An arginine on one of the target's helices lay at the heart of this site, where two heavy-chain loops of an antibody Fv converged. The target was a peptidase M1 leukotriene A4 hydrolase/aminopeptidase C-terminal domain-containing protein from Euteleostomi, possibly just one domain of it. Every structure and outcome here was computed, so each verdict came from a modelled interface and none from an experiment.

Target sequence: MALDRELKRSRERKRRIDGDRQIEVRHRWCELVVKHKYAQAYGDVEHFLIHDQAMGVYLYGELMVQEDSRQQALARRCLSLVQNEMDQSARRVVEEMVL

Starting design: VH: QVQLKESGPGLVAPSQSLSITCTVSGFSLTNYSVHWVRQPPGKGLEWLGIIWYGDSKRYDSALMSRLSISKDNSKSQVFLKMNSLQSTDTAMYYCASEGDDNPDLLEYWGQGTLVTVSA VL: DVLMTQTPLSLPVSLGDQASISCRSSQIVRTRRGKNLLEWYLQKPGQSPKLLIYKASKRASGVPDRFSGSGSGTDFTLKISGVEAEDLGVYYCFQNLVYPLTFGGGTQLEIK

This is the structural model for those sequences.
Amino acid sequence: MALDRELKRSRERKRRIDGDRQIEVRHRWCELVVKHKYAQAYGDVEHFLIHDQAMGVYLYGELMVQEDSRQQALARRCLSLVQNEMDQSARRVVEEMVL
Amino acid sequence: QVQLKESGPGLVAPSQSLSITCTVSGFSLTNYSVHWVRQPPGKGLEWLGIIWYGDSKRYDSALMSRLSISKDNSKSQVFLKMNSLQSTDTAMYYCASEGDDNPDLLEYWGQGTLVTVSA
Amino acid sequence: DVLMTQTPLSLPVSLGDQASISCRSSQIVRTRRGKNLLEWYLQKPGQSPKLLIYKASKRASGVPDRFSGSGSGTDFTLKISGVEAEDLGVYYCFQNLVYPLTFGGGTQLEIK
Repeated sequence: MALDRELKRSRERKRRIDGDRQIEVRHRWCELVVKHKYAQAYGDVEHFLIHDQAMGVYLYGELMVQEDSRQQALARRCLSLVQNEMDQSARRVVEEMVL
Repeated sequence: QVQLKESGPGLVAPSQSLSITCTVSGFSLTNYSVHWVRQPPGKGLEWLGIIWYGDSKRYDSALMSRLSISKDNSKSQVFLKMNSLQSTDTAMYYCASEGDDNPDLLEYWGQGTLVTVSA
Repeated sequence: DVLMTQTPLSLPVSLGDQASISCRSSQIVRTRRGKNLLEWYLQKPGQSPKLLIYKASKRASGVPDRFSGSGSGTDFTLKISGVEAEDLGVYYCFQNLVYPLTFGGGTQLEIK
């Protein structure tokens, strides 16, 4: 009983750490895609903003700063899909940058 | 050279499902969005929906319960599916894509495919 | 949904005249950065629609300068100076800001 619970907690901690590293890797990739205007991978940016919303506020800022019409449209499209499910404080910050 | 071509069933019975394929060339679906638009005979244009780079989609509000848009990037194909067809779904169906300079425009259009819903 | 209202529904003109078509949106179709996401399309008889104007006033590639767009917010106008026979067809405005995206009802340009 006690050993089984400890093994379960250990596996849960490992999964959480691995998930956080994956989010950071995807975020770094999206930053490079945006910085270098690598349009072939804008679908990855779209997926990140929709599914990995915890870091999305920063990436929305990156999209808008470039002053590129395709990147600004990408930001607006993604926001339109997720704005009703976003954390309220994050939503207000992103809306001020994008809308 | 950008080209889009719709291929559909022509004649379909009421209550059946519609499937139309838009085959594209001259651009990649990984970074170009595609719209679907229809036009009932003698009537105006009706926007149906859009599919974006990462497969995210938006649909017309009235039709969204019956519409599905999907794509296969490797085959350069976009698919429109509509369930529970009625005679009012008789229309010319178009796909259209954005160009390089401006996002989300309907800059390039296919020739359209006529779908007739009749018993 | 944003309703796009075009007037007139039918516009008969003589060759060489100026034509003017109005489009009004039920909501503002301008971004916070000042861009009017309003487009004009021409559909000639038997053809697919063709983009004429985007961002309310910018001509698409290959569009003659006799076509001009103007307006902002909710009120937009397409003008055709010196109408030619090839301009015959139905003109549609289209708002590209608020989903679902919506067309106007169309204006049929007819040569008298």

Residues are numbered sequentially along each chain, not by an antibody scheme. Binder residues are marked VH or VL, and unmarked residues belong to the target. The central arginine was R77, with R70 nearby and the acidic E46 on a neighbouring helix. Each mutant was made from the best design so far and compared with it.

The first mutant, VH G54E, replaced a CDR-H2 glycine whose backbone hydrogen-bonded to E46 and H47. It scored far below the starting design. No reliable binding arrangement emerged, so the reason is an inference: glutamate would bring bulk and negative charge to a tight approach beside E46.

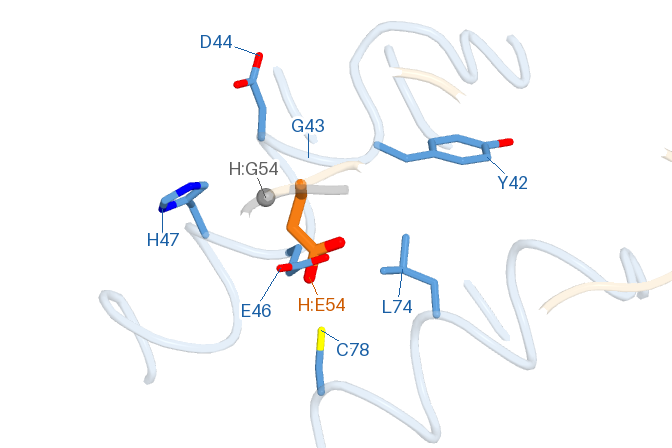
VH G54E is laid onto the earlier design's pose near E46 and H47, with the old side chain gray, the new one orange and target residues blue. Only one of the repeated predictions is pictured each time, with dashes for its possible hydrogen bonds; the text counts only contacts that most of the models share.

In CDR-L1, VL R32Y removed an arginine that formed a salt bridge and a hydrogen bond with E96 and rested against L99. The substitution was predicted to be tolerated, but was not kept. Tyrosine still lay against L99, and both its backbone and that of VL R33 hydrogen-bonded to that residue. These gains may have offset the loss of the E96 bridge and of another between VL R33 and E67.

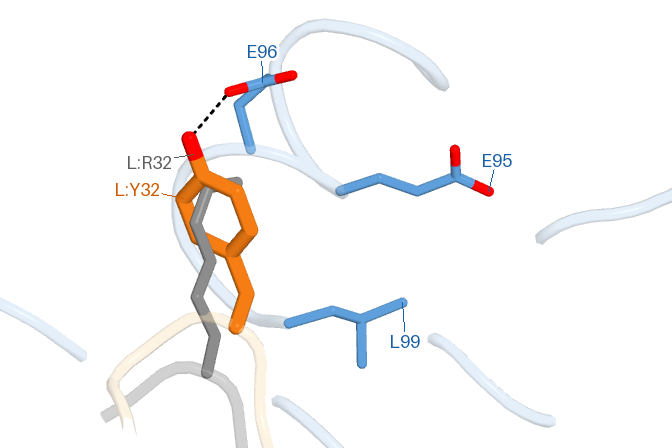
VL R32Y is shown with E95, E96 and L99.

VH Y53D was paired with VH P103A. The CDR-H2 tyrosine had packed against Y42 and hydrogen-bonded to R70, R77 and, through its backbone, E46, while the CDR-H3 proline had lain across S69, R70 and A73. The modelled interface deteriorated. Aspartate formed a salt bridge with R77 but sat close to the like charge of E46, and neighbouring CDR-H2 contacts with E46 were lost. Alanine still touched S69 and R70. Repulsion and lost ring packing were plausible causes, though the two substitutions were not separated here.

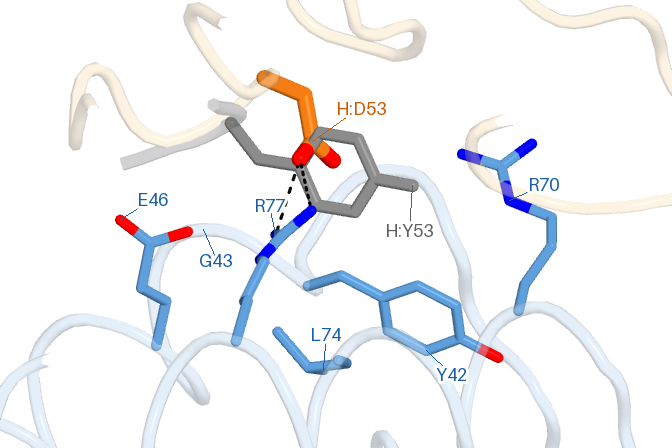
VH Y53D is shown with Y42, E46, R70 and R77.

VH P103S changed only the proline covering S69, R70 and A73. Predicted affinity was about the same, and the starting design stayed in place. Serine hydrogen-bonded to the backbones of S69 and R70, while VL L37 reached R76 and VL Y99 reached S80. A small polar residue could apparently make up for the ring's packing.

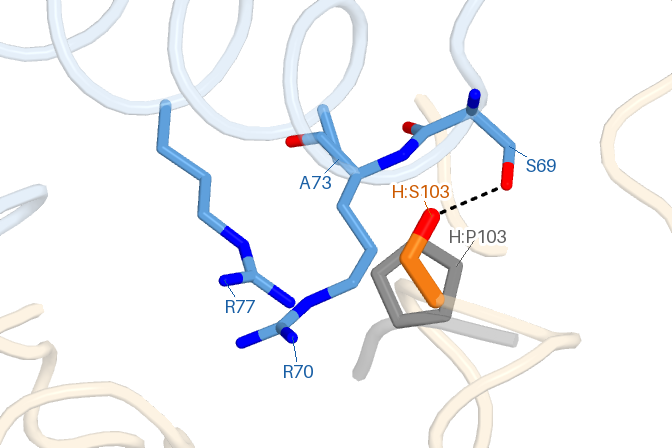
VH P103S is shown with S69, R70, A73 and R77.

The CDR-H2 serine replaced in VH S56L had bonded to E46 through both its backbone and its side chain. This mutant scored level with the starting design and was set aside. Leucine gave up those bonds and packed against E46, I50, R77 and L81, which suggested an even trade of polar for hydrophobic contact.

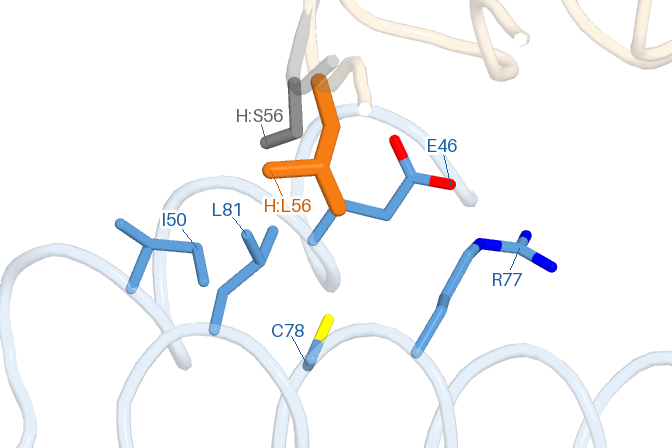
VH S56L is shown with E46, I50, R77 and L81.

Another mutant combined VH Y53H and VH S56W, altering both the tyrosine that spanned Y42, R70 and R77 and the serine bonded to E46. It underperformed severely in silico, and the complex could not be modelled with confidence. Histidine may have been too short for the tyrosine's role, or tryptophan too large beside E46, but neither could be blamed individually.

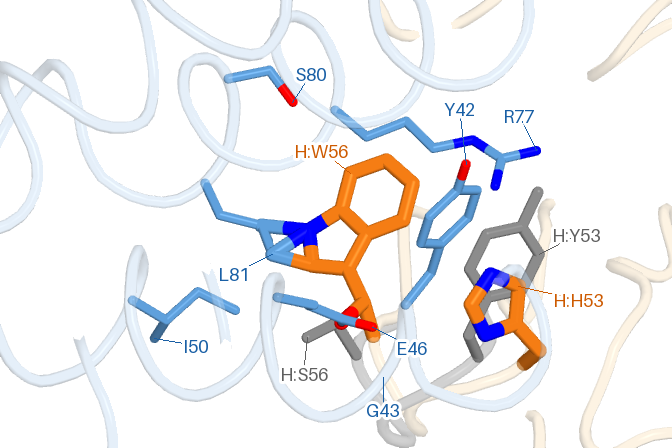
VH Y53H and VH S56W are shown with Y42, E46, I50, R77 and L81.

VH Y53G removed the side chain that contacted Y42 and both arginines. It was predicted to be damaging. Glycine only grazed G43 and E46, and VH N31 lost its packing against A39. Since no charge had been added, the result suggested that the tyrosine side chain itself mattered.

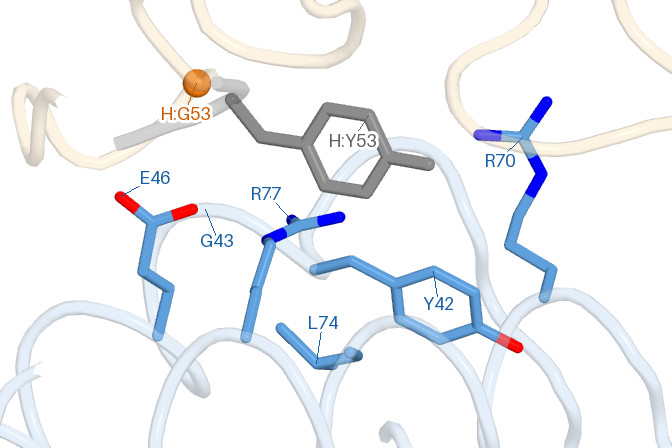
VH Y53G is shown with Y42, G43, E46, R70 and R77.

Two aspartates changed together in VH D55S and VH D104E. The first, in CDR-H2, had made only marginal contact with E46, and the second, in CDR-H3, had formed a salt bridge with R77. The modelled interface improved, and this mutant became the best design so far. VH S55 made a backbone hydrogen bond to E46, while VH E104 packed against A73 and paired with R76. VH Y53 also gained packing with R70 and L74, although VL R33 lost its bridge to E67. Removing an acid near E46 and lengthening one near the arginines both made chemical sense, but the credit belonged to the pair.

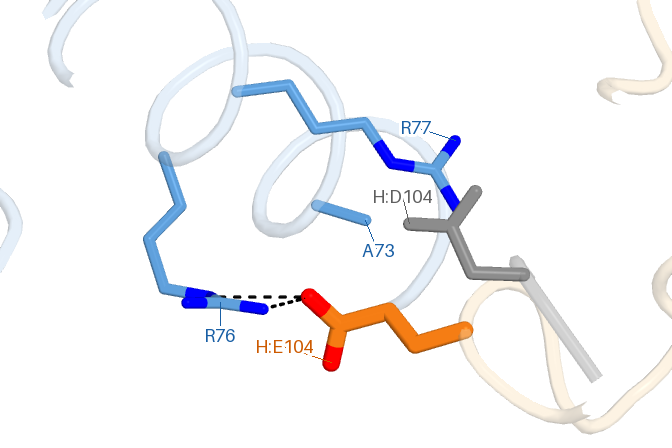
VH D104E is shown with A73, R76 and R77.

VH E104I then replaced the glutamate that touched A73 and R76. Predicted affinity was lower. Isoleucine kept the A73 packing but could not form the salt bridge, and the backbones of VH G99 and VH D100 lost their bonds to R70. Small gains by the light chain did not compensate. An acid probably suited this arginine-rich helix and helped seat the loop.

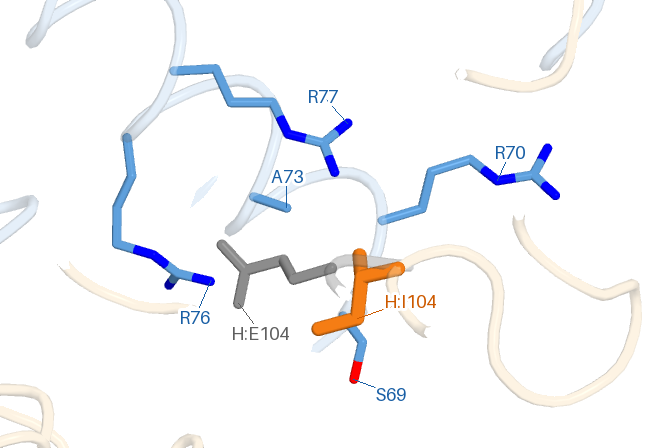
VH E104I is shown with R70, A73, R76 and R77.

VL L101S altered a CDR-L3 leucine that had no consistent contact with the target. The mutant scored above the best design so far and replaced it. Serine did not engage the target either, and VH Y53 lost its packing with R70, so the contacts did not explain the gain. An indirect effect on loop shape or chain pairing was possible.

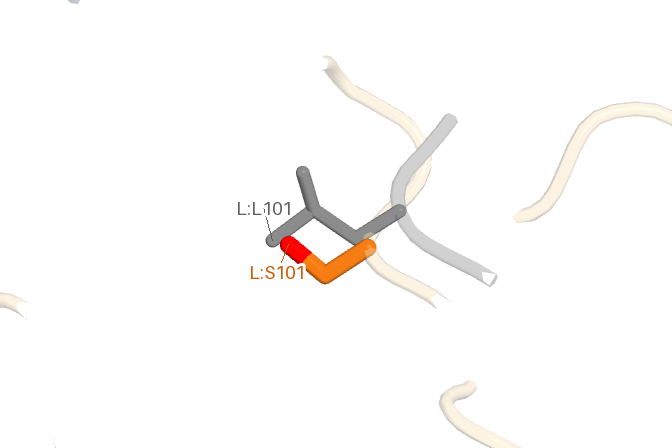
VL L101S is shown with no target residue close enough to be drawn.

VH Y53F and VH S56M were introduced together. At this stage the tyrosine packed against Y42 and L74 with its backbone bonded to E46, and the serine also bonded to E46. The combination was predicted to be strongly damaging. Yet phenylalanine kept those contacts, and methionine kept a backbone bond to E46 while reaching I50 and L81. Both hydroxyls were gone, as were the salt bridge from VH E98 to R70 and the bond from VH G54 to H47. A disturbed polar network was a possible cause, though the local contacts hardly explained so large a drop.

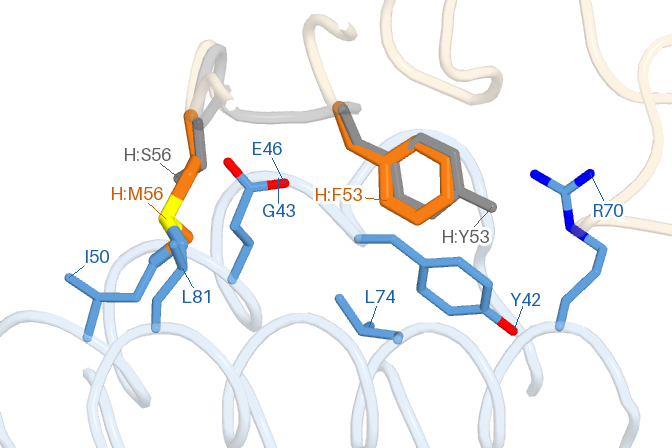
VH Y53F and VH S56M are shown with Y42, E46, I50, L74 and L81.

VL R33K shortened a CDR-L1 arginine that lay against M64 and, in the current model, again paired with E67. The substitution was predicted to be advantageous and was carried forward. Lysine only brushed M64 and M97, but backbone hydrogen bonds appeared from VH S55 to E46 and from VH D101 to S69. A looser light-chain contact may have let the heavy chain settle better.

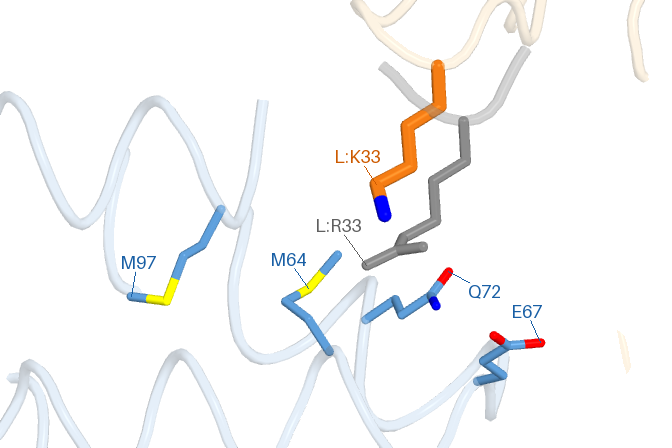
VL R33K is shown with M64, E67 and M97.

VH Y53D was next made alone, removing a tyrosine that now packed against Y42, R70 and L74 and hydrogen-bonded to E46 and R77. Predicted affinity was far lower. Aspartate again paired with R77 while sitting close to E46, and VH N31, VH S33 and VH W52 lost contacts with A39, R77 and E46, respectively. The salt bridge apparently could not repay the missing ring and the nearby like charge.

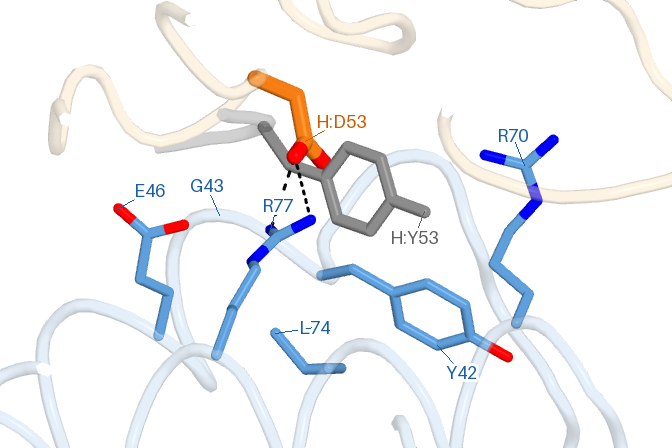
VH Y53D is shown with Y42, E46, R70, L74 and R77.

VL K33R and VL L97F restored the CDR-L1 arginine and enlarged a CDR-L3 leucine. The lysine had been in faint contact with M64 and M97, and the leucine with R76. This mutant underperformed in silico. Arginine packed against M64 and bonded to the M97 backbone, while phenylalanine remained at the fringe of R76. The result agreed with the earlier preference for lysine, although phenylalanine may have contributed and the contacts offered no clear cause.

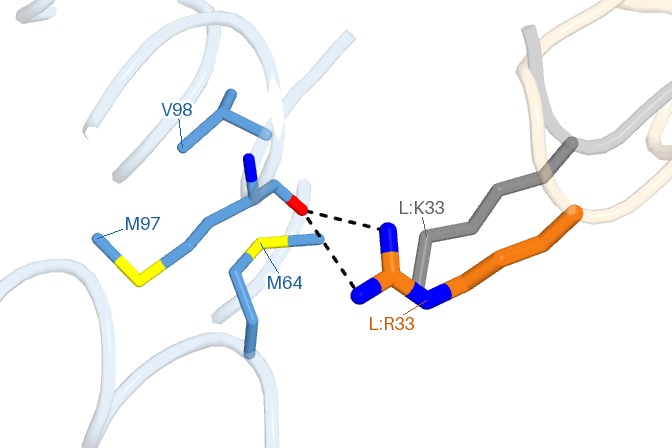
VL K33R is shown with M64, M97 and V98.

VH P103R replaced the proline that covered S69, R70 and A73 and now also bonded to R77 through its backbone. It scored far below the best design so far and yielded no dependable model of the complex. Since serine had been tolerated here, the likely problem was a long, positive side chain crowded between R70 and R77.

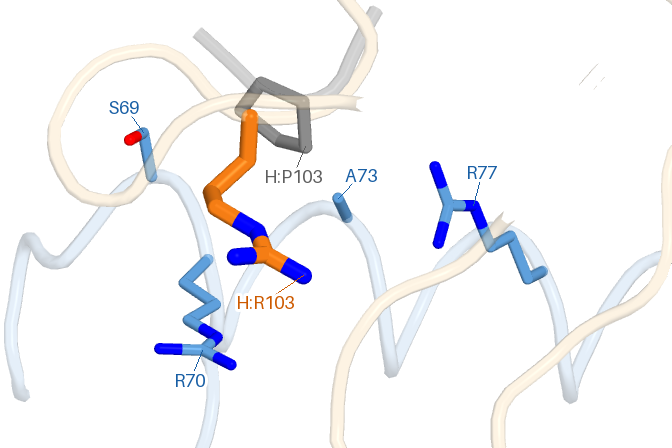
VH P103R is shown with S69, R70, A73 and R77.

The best design overall carried VH D55S, VH D104E, VL R33K and VL L101S. It scored far above the starting design, and its interface was predicted with confidence.

Final design: VH: QVQLKESGPGLVAPSQSLSITCTVSGFSLTNYSVHWVRQPPGKGLEWLGIIWYGSSKRYDSALMSRLSISKDNSKSQVFLKMNSLQSTDTAMYYCASEGDDNPELLEYWGQGTLVTVSA VL: DVLMTQTPLSLPVSLGDQASISCRSSQIVRTRKGKNLLEWYLQKPGQSPKLLIYKASKRASGVPDRFSGSGSGTDFTLKISGVEAEDLGVYYCFQNLVYPSTFGGGTQLEIK

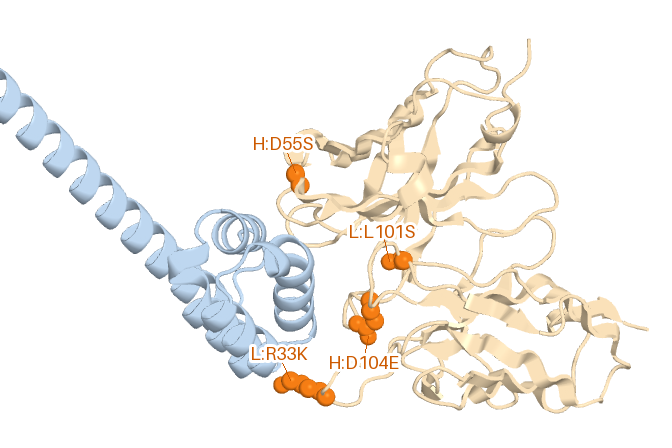
The whole final complex is shown with the target pale blue, the binder pale orange and the side chains that differ from the start as orange spheres.

Overall, the predictions favored an interface carried by the heavy chain and centred on E46, R70 and R77. They favored tyrosine at VH 53, packed against Y42, R70 and L74 and bonded to R77, and every mutant that replaced it scored lower. Around E46 they favored small, uncharged residues offering hydrogen bonds, namely glycine at VH 54 and serines at VH 55 and VH 56, though leucine was tolerated at the last. VH W52 and VH R58 covered L81 and VH E98 bridged both central arginines, but these positions were never varied.

In CDR-H3, the predictions favored a compact proline or serine at VH 103 and glutamate over isoleucine at VH 104, although that glutamate was not among the final model's main contacts. In the light chain they accepted arginine or tyrosine at VL 32, and preferred lysine at VL 33 and serine at VL 101, probably for indirect reasons. They disfavored acids beside E46, loss of the VH 53 tyrosine, and a bulky positive residue between R70 and R77.